Side-chain requirements of a nanobody designed against an inorganic pyrophosphatase

The target is inorganic pyrophosphatase from Actinomycetes: MTGTSDRYFAALDELVGTSRVVIDRPAGTAHPRVPQAIYPLDYGYLDGTTGGDGDGIDVFVGVEEGLGVVGVLLTADVAKRDVEVKVLLDCSALEIVAARAFVSEVLEIGGVLVRRSPEREQAG

The starting binder is a nanobody, numbered sequentially along its chain: QVQLVESGGALVQPGGSLRLSCAASGFTLNSSASRWYRQAPGKEREWVAGMNEVIGSTSYEDSVKGRFTISRDDARNTVYLQMNSLKPEDTAVYYCNVRNGQDYWGQGTQVTVSS

All structures, and all judgements of whether a mutation strengthens, weakens or preserves binding, are computed rather than measured.

The first variant combines p.Ser31Thr in CDR1 with p.Asn52Ala in CDR2. Ser31 grazes the target's Ala27 and Gly28, while Asn52 hydrogen-bonds to its Glu95 and Pro40 backbone. The variant is predicted to be a severely compromised binder, with no reliable pose. Alanine cannot form those side-chain bonds, but the two effects are inseparable here. The starting sequence remains the working design.

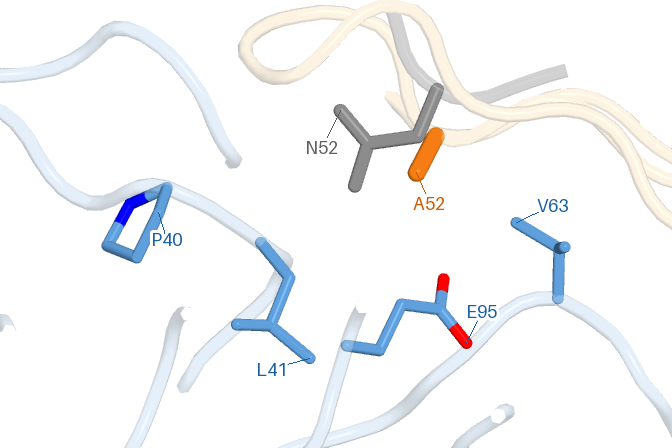
Mutation p.Asn52Ala near target Pro40 and Glu95, with the old side chain gray, the new one orange and target residues blue. Dashes in these pictures mark polar contacts in a single prediction; a bond that most other predictions lack is treated as absent in the text.

In CDR2, p.Ser59His replaces a serine that packs against and hydrogen-bonds to target Glu64. The model expects diminished binding. Histidine keeps that bond and reaches target Val63 and Ser92, while binder Arg35 exchanges its bond to the target's Gly62 backbone for a salt bridge with Glu65. The ring may displace its neighbours unfavorably, and it is not kept.

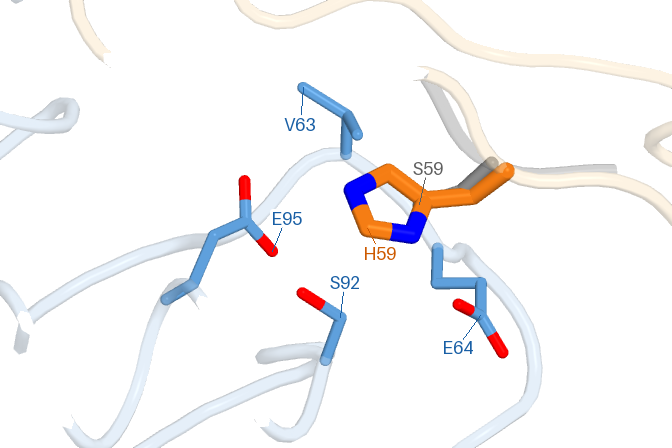
Mutation p.Ser59His beside target Val63, Glu64 and Ser92.

Mutations p.Gly50Ser in CDR2 and p.Gly101Arg in CDR3 replace glycines that brush target Val63 and Pro26, respectively. If we introduce both, predicted binding holds about steady. Ser50 packs against Val63, Arg101 only skims the target, and binder Trp47 loses its bond to the Val63 backbone. Small gains and losses may cancel; neither mutation is retained.

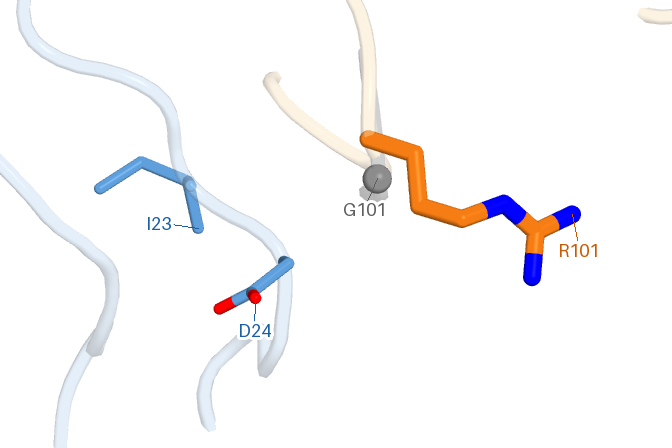
Mutation p.Gly101Arg near target Ile23 and Asp24, with the old binder overlaid on the new pose.

Variant p.Gly101Asn alters the same glycine beside target Pro26. It behaves in the model as roughly equivalent to the working design, which stands. Asn101 forms a backbone-to-backbone bond with target Ile23, but binder Asn52, Ile55 and Arg99 lose contacts with target Glu95, Leu94 and Asp42, respectively. The gain perhaps offsets these losses.

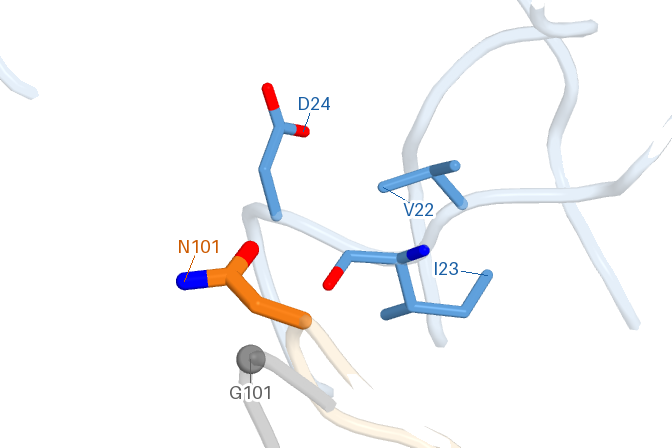
Mutation p.Gly101Asn near target Val22, Ile23 and Asp24, with the old binder overlaid on the new pose.

In CDR2, Ser57 rests against Leu94 on a target helix. Given p.Ser57Leu, the model expects improved binding, and this becomes the working design. Leucine packs against target Val63 and Glu95, probably burying more nonpolar surface between loop and helix. In CDR3, Asn100 meets target Pro26 and Gly101 bonds to the Ile23 backbone. The three contacts lost with p.Gly101Asn disappear here too, suggesting that they are dispensable.

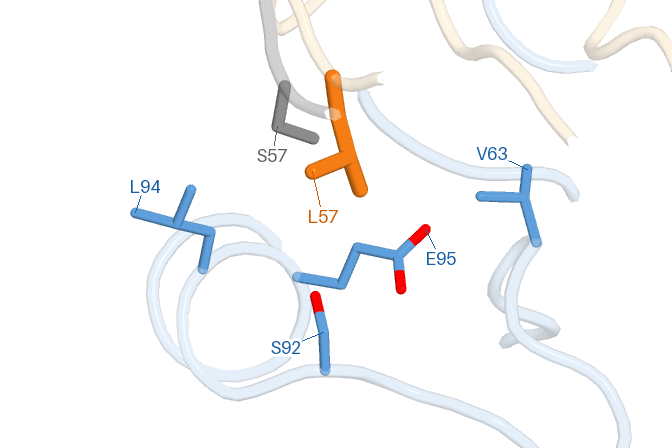
Mutation p.Ser57Leu among target Val63, Ser92, Leu94 and Glu95.

Mutation p.Arg35Leu in CDR1 removes an arginine that salt-bridges to target Asp42, bonds to the Gly62 backbone and packs against Val63. Predicted binding is far looser, without a dependable pose. Leucine offers neither charge nor side-chain hydrogen-bond donors, likely leaving Asp42 unpartnered, so arginine stays.

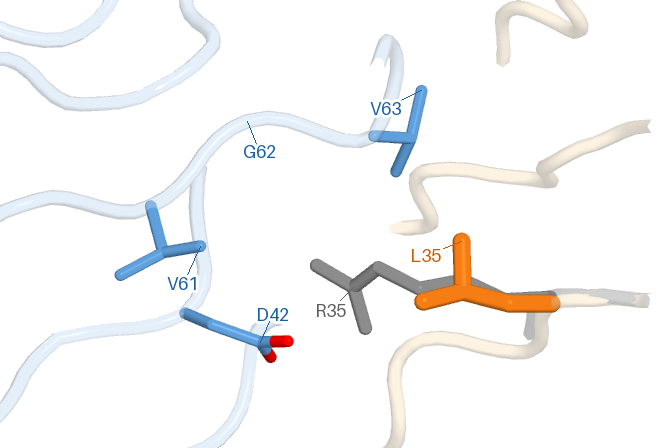
Mutation p.Arg35Leu near target Asp42, Gly62 and Val63, overlaid on the earlier pose.

Variant p.Ile55Pro changes a CDR2 residue lying against target Pro40 and Glu95. It is modelled as a badly compromised binder that cannot be placed with confidence, and is dropped. Proline restricts the backbone and lacks an amide hydrogen, which may distort the loop.

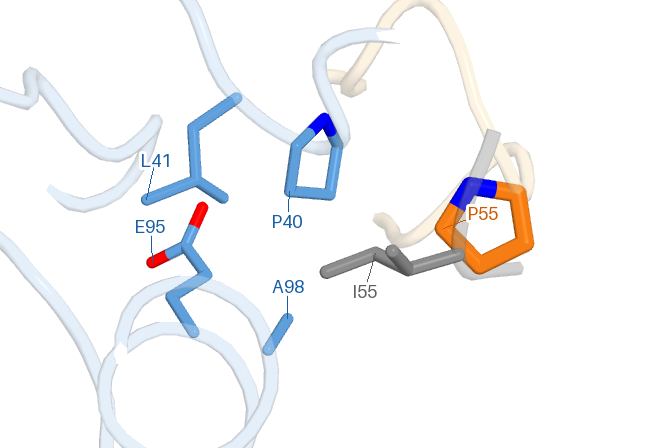
Mutation p.Ile55Pro near target Pro40, Glu95 and Ala98, overlaid on the earlier pose.

Another variant pairs p.Ile55Pro with p.Gly50Arg, at the glycine just touching target Val63. The model expects greatly diminished binding and finds no convincing pose. Since proline alone does the same, the arginine cannot be judged. Both are discarded.

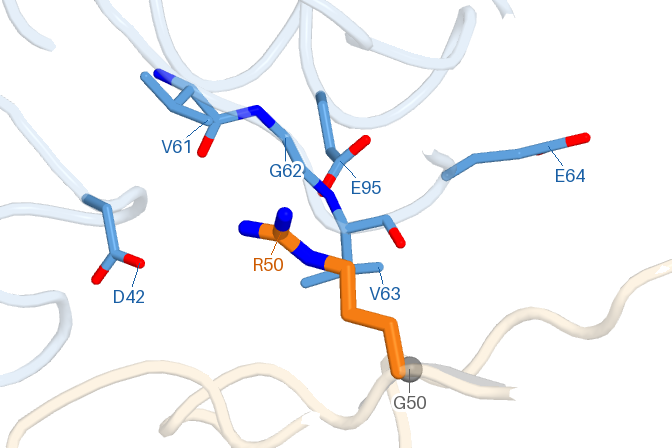
Mutation p.Gly50Arg near target Asp42, Val63 and Glu95, overlaid on the earlier pose.

Mutations p.Val54Phe and p.Gly101Tyr replace a CDR2 valine contacting target Ala27 and Pro40, and the glycine bonded to the target's Ile23 backbone. With both, we see looser predicted binding. Phe54 packs against target Gly28, Ile38 and Pro40, and Tyr101 against Asp24 and Pro26, but the Ile23 bond and binder Asn100's contact with Pro26 vanish. Either ring could be too bulky, and neither is kept.

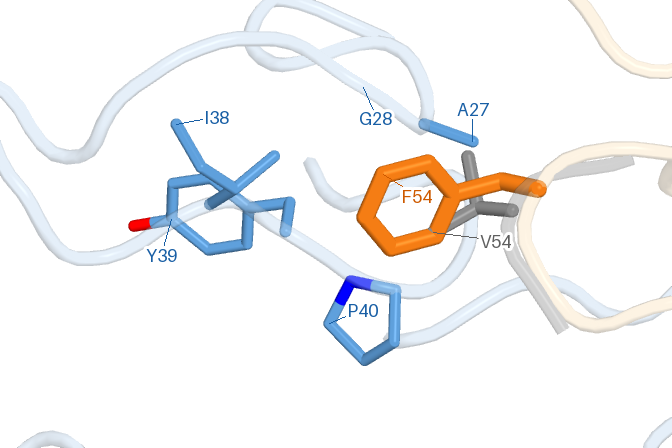
Mutation p.Val54Phe among target Ala27, Gly28, Ile38 and Pro40.

The next variant combines p.Ser31Gly and p.Ile55Val. Ser31 lightly touches the target loop from Pro26 to Thr29, and Ile55 packs against target Pro40 and Glu95. The variant behaves as an improved binder in the prediction and becomes the working design. Gly31 makes a backbone-to-backbone bond with target Gly28, while Val55 lies against target Leu94 and Glu95. Binder Ser59 loses its bond to target Glu64 and takes over from Trp47 at the Val63 backbone. Smaller residues may allow a closer approach, though neither can be credited alone.

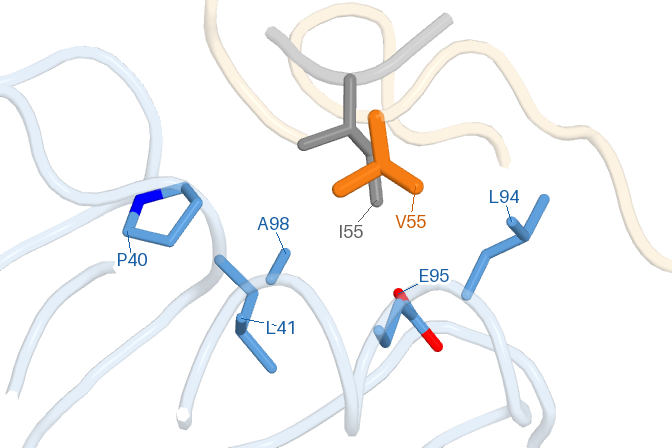
Mutation p.Ile55Val near target Pro40, Leu94 and Glu95.

In this design, binder Asn52 bonds to the target's Pro40 backbone and Glu95 and packs against Val63. Given p.Asn52Val, expected binding is sharply diminished, with no trustworthy pose. Valine is similar in size but nonpolar, which points to a need for hydrogen bonding. Asparagine is retained.

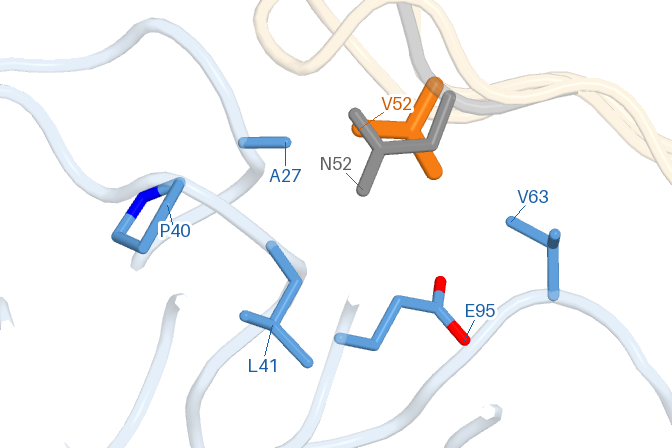
Mutation p.Asn52Val near target Pro40, Val63 and Glu95.

Mutation p.Val55Tyr alters the CDR2 valine lying against target Leu94 and Glu95. If we introduce it, modelled binding becomes much looser and no pose is secure. A site that accepts isoleucine and valine probably lacks room for this ring, so valine stays.

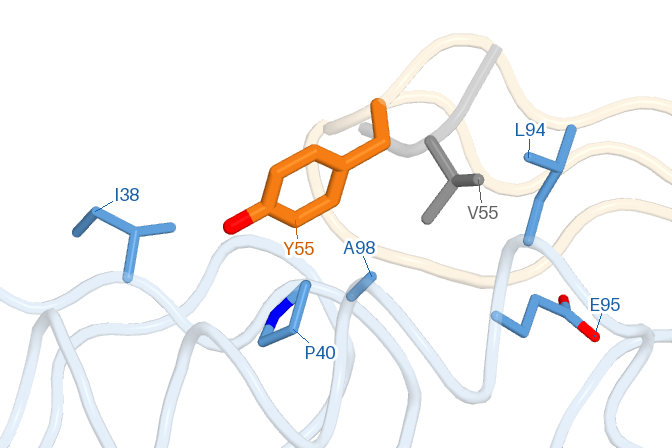
Mutation p.Val55Tyr near target Pro40, Leu94, Glu95 and Ala98.

Variant p.Asn52Tyr returns to the asparagine contacting target Pro40, Val63 and Glu95. It is predicted to be a heavily compromised binder without a reliable pose, and is set aside. Tyrosine can donate a hydrogen bond, but its hydroxyl likely lies too far out to replace the amide.

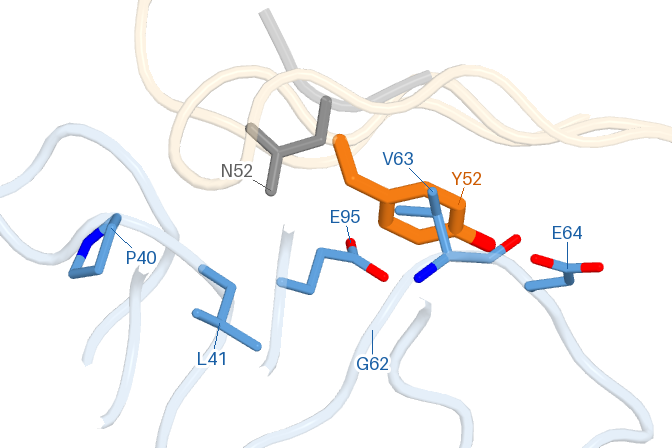
Mutation p.Asn52Tyr near target Pro40, Val63 and Glu95, overlaid on the earlier pose.

Binder Val54 now packs only against target Pro40. Given p.Val54Leu, the model expects improved binding, and the variant becomes the working design. Leucine contacts both Ala27 and Pro40 of the target, although binder Asn52 loses its packing with Val63. The longer aliphatic chain appears to bridge two nonpolar residues without an aromatic ring's bulk.

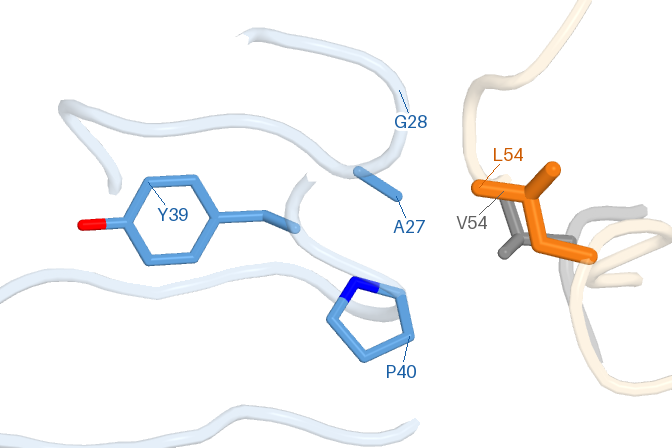
Mutation p.Val54Leu beside target Ala27 and Pro40.

Mutation p.Asn52Asp changes a residue whose remaining contact is the bond to the target's Pro40 backbone. Predicted binding is far looser, no pose is credible, and the mutation is rejected. Aspartate keeps the shape but cannot donate to a backbone carbonyl, and it brings negative charge near target Glu95. With the other substitutions here, this suggests a need for a compact, neutral donor.

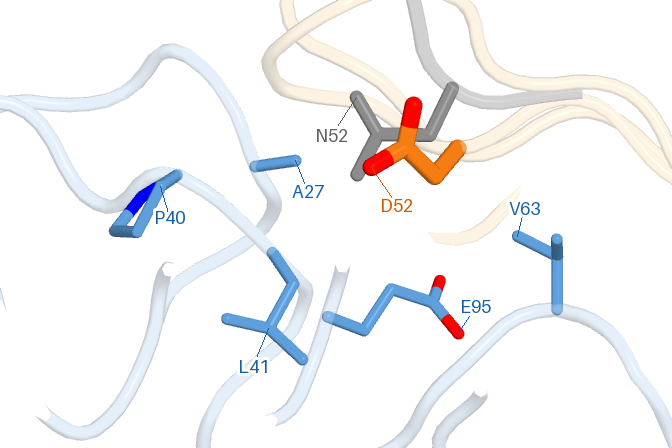
Mutation p.Asn52Asp near target Pro40 and Glu95, overlaid on the earlier pose.

Mutations p.Gly56Leu in CDR2 and p.Arg99Gln in CDR3 come together. Gly56 grazes target Leu94, while Arg99 bonds to the target's Val21 backbone and packs against Ile23. The variant is modelled as a severely compromised binder with no settled pose, and is not kept. Leucine may strain a turn, or glutamine may fall short of arginine's contacts; the pairing leaves this open.

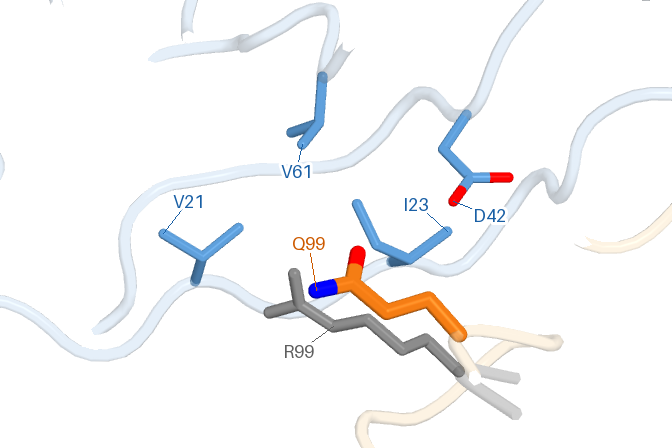
Mutation p.Arg99Gln near target Val21, Ile23 and Asp42.

Mutation p.Ser59Gly removes the CDR2 side chain resting against target Glu64. The model expects greatly diminished binding and offers no dependable pose, so serine stays. One packing contact hardly explains so large an effect; added backbone flexibility may contribute.

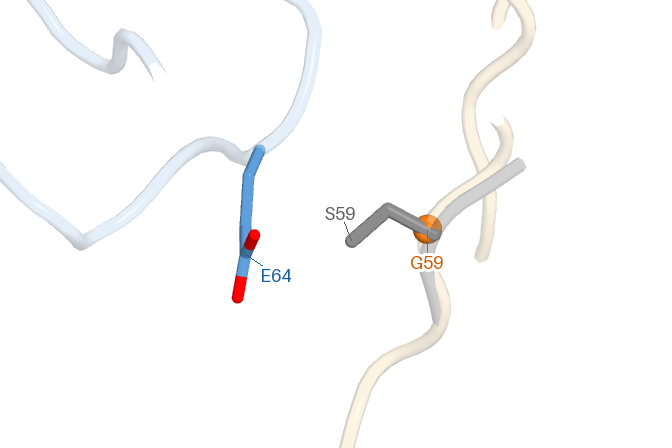
Mutation p.Ser59Gly beside target Glu64, overlaid on the earlier pose.

The best design carries p.Ser31Gly, p.Val54Leu, p.Ile55Val and p.Ser57Leu, and is predicted to bind far better than the start, with a confidently modelled interface.

Its sequence is: QVQLVESGGALVQPGGSLRLSCAASGFTLNGSASRWYRQAPGKEREWVAGMNELVGLTSYEDSVKGRFTISRDDARNTVYLQMNSLKPEDTAVYYCNVRNGQDYWGQGTQVTVSS

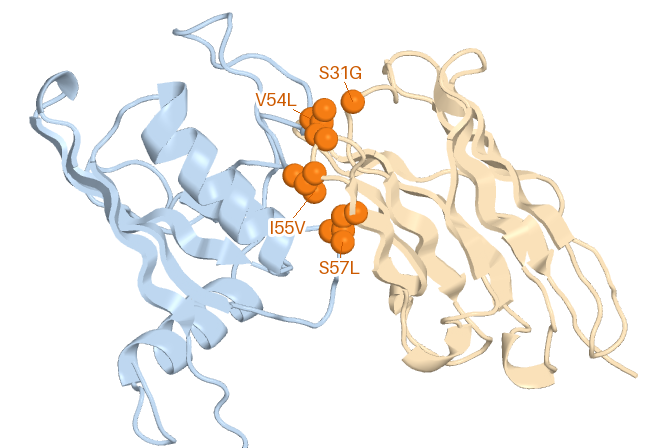
The final complex, with the target pale blue, the binder pale orange and side chains differing from the start as orange spheres.

Against this target, the predictions favor two polar anchors: binder Arg35, engaging target Asp42 and the Gly62 backbone, and Asn52, bonding to the target's Pro40 backbone. Around them they favor moderate aliphatic side chains, with Leu54 against target Ala27 and Pro40, and Leu57 against target Val63, Ser92 and Glu95. Binder position 55 suits valine or isoleucine, although it makes no clear contact in the final model, and position 59 suits serine beside target Glu64.

Framework Tyr37 and Trp47 engage the target's Val63 to Glu65 stretch, and binder Arg99 holds target Val21 and Ile23, though none is tested alone. Binder Gly31 and Gly101 make backbone bonds with target Gly28 and Ile23, while Phe27 and Asn100 cover target Pro26.

The predictions disfavor a nonpolar replacement for Arg35, nonpolar, bulky or acidic replacements for Asn52, proline or tyrosine at 55, histidine or glycine at 59, and paired aromatic rings at 54 and 101. They reward close-fitting side chains that preserve the polar anchors more than added bulk.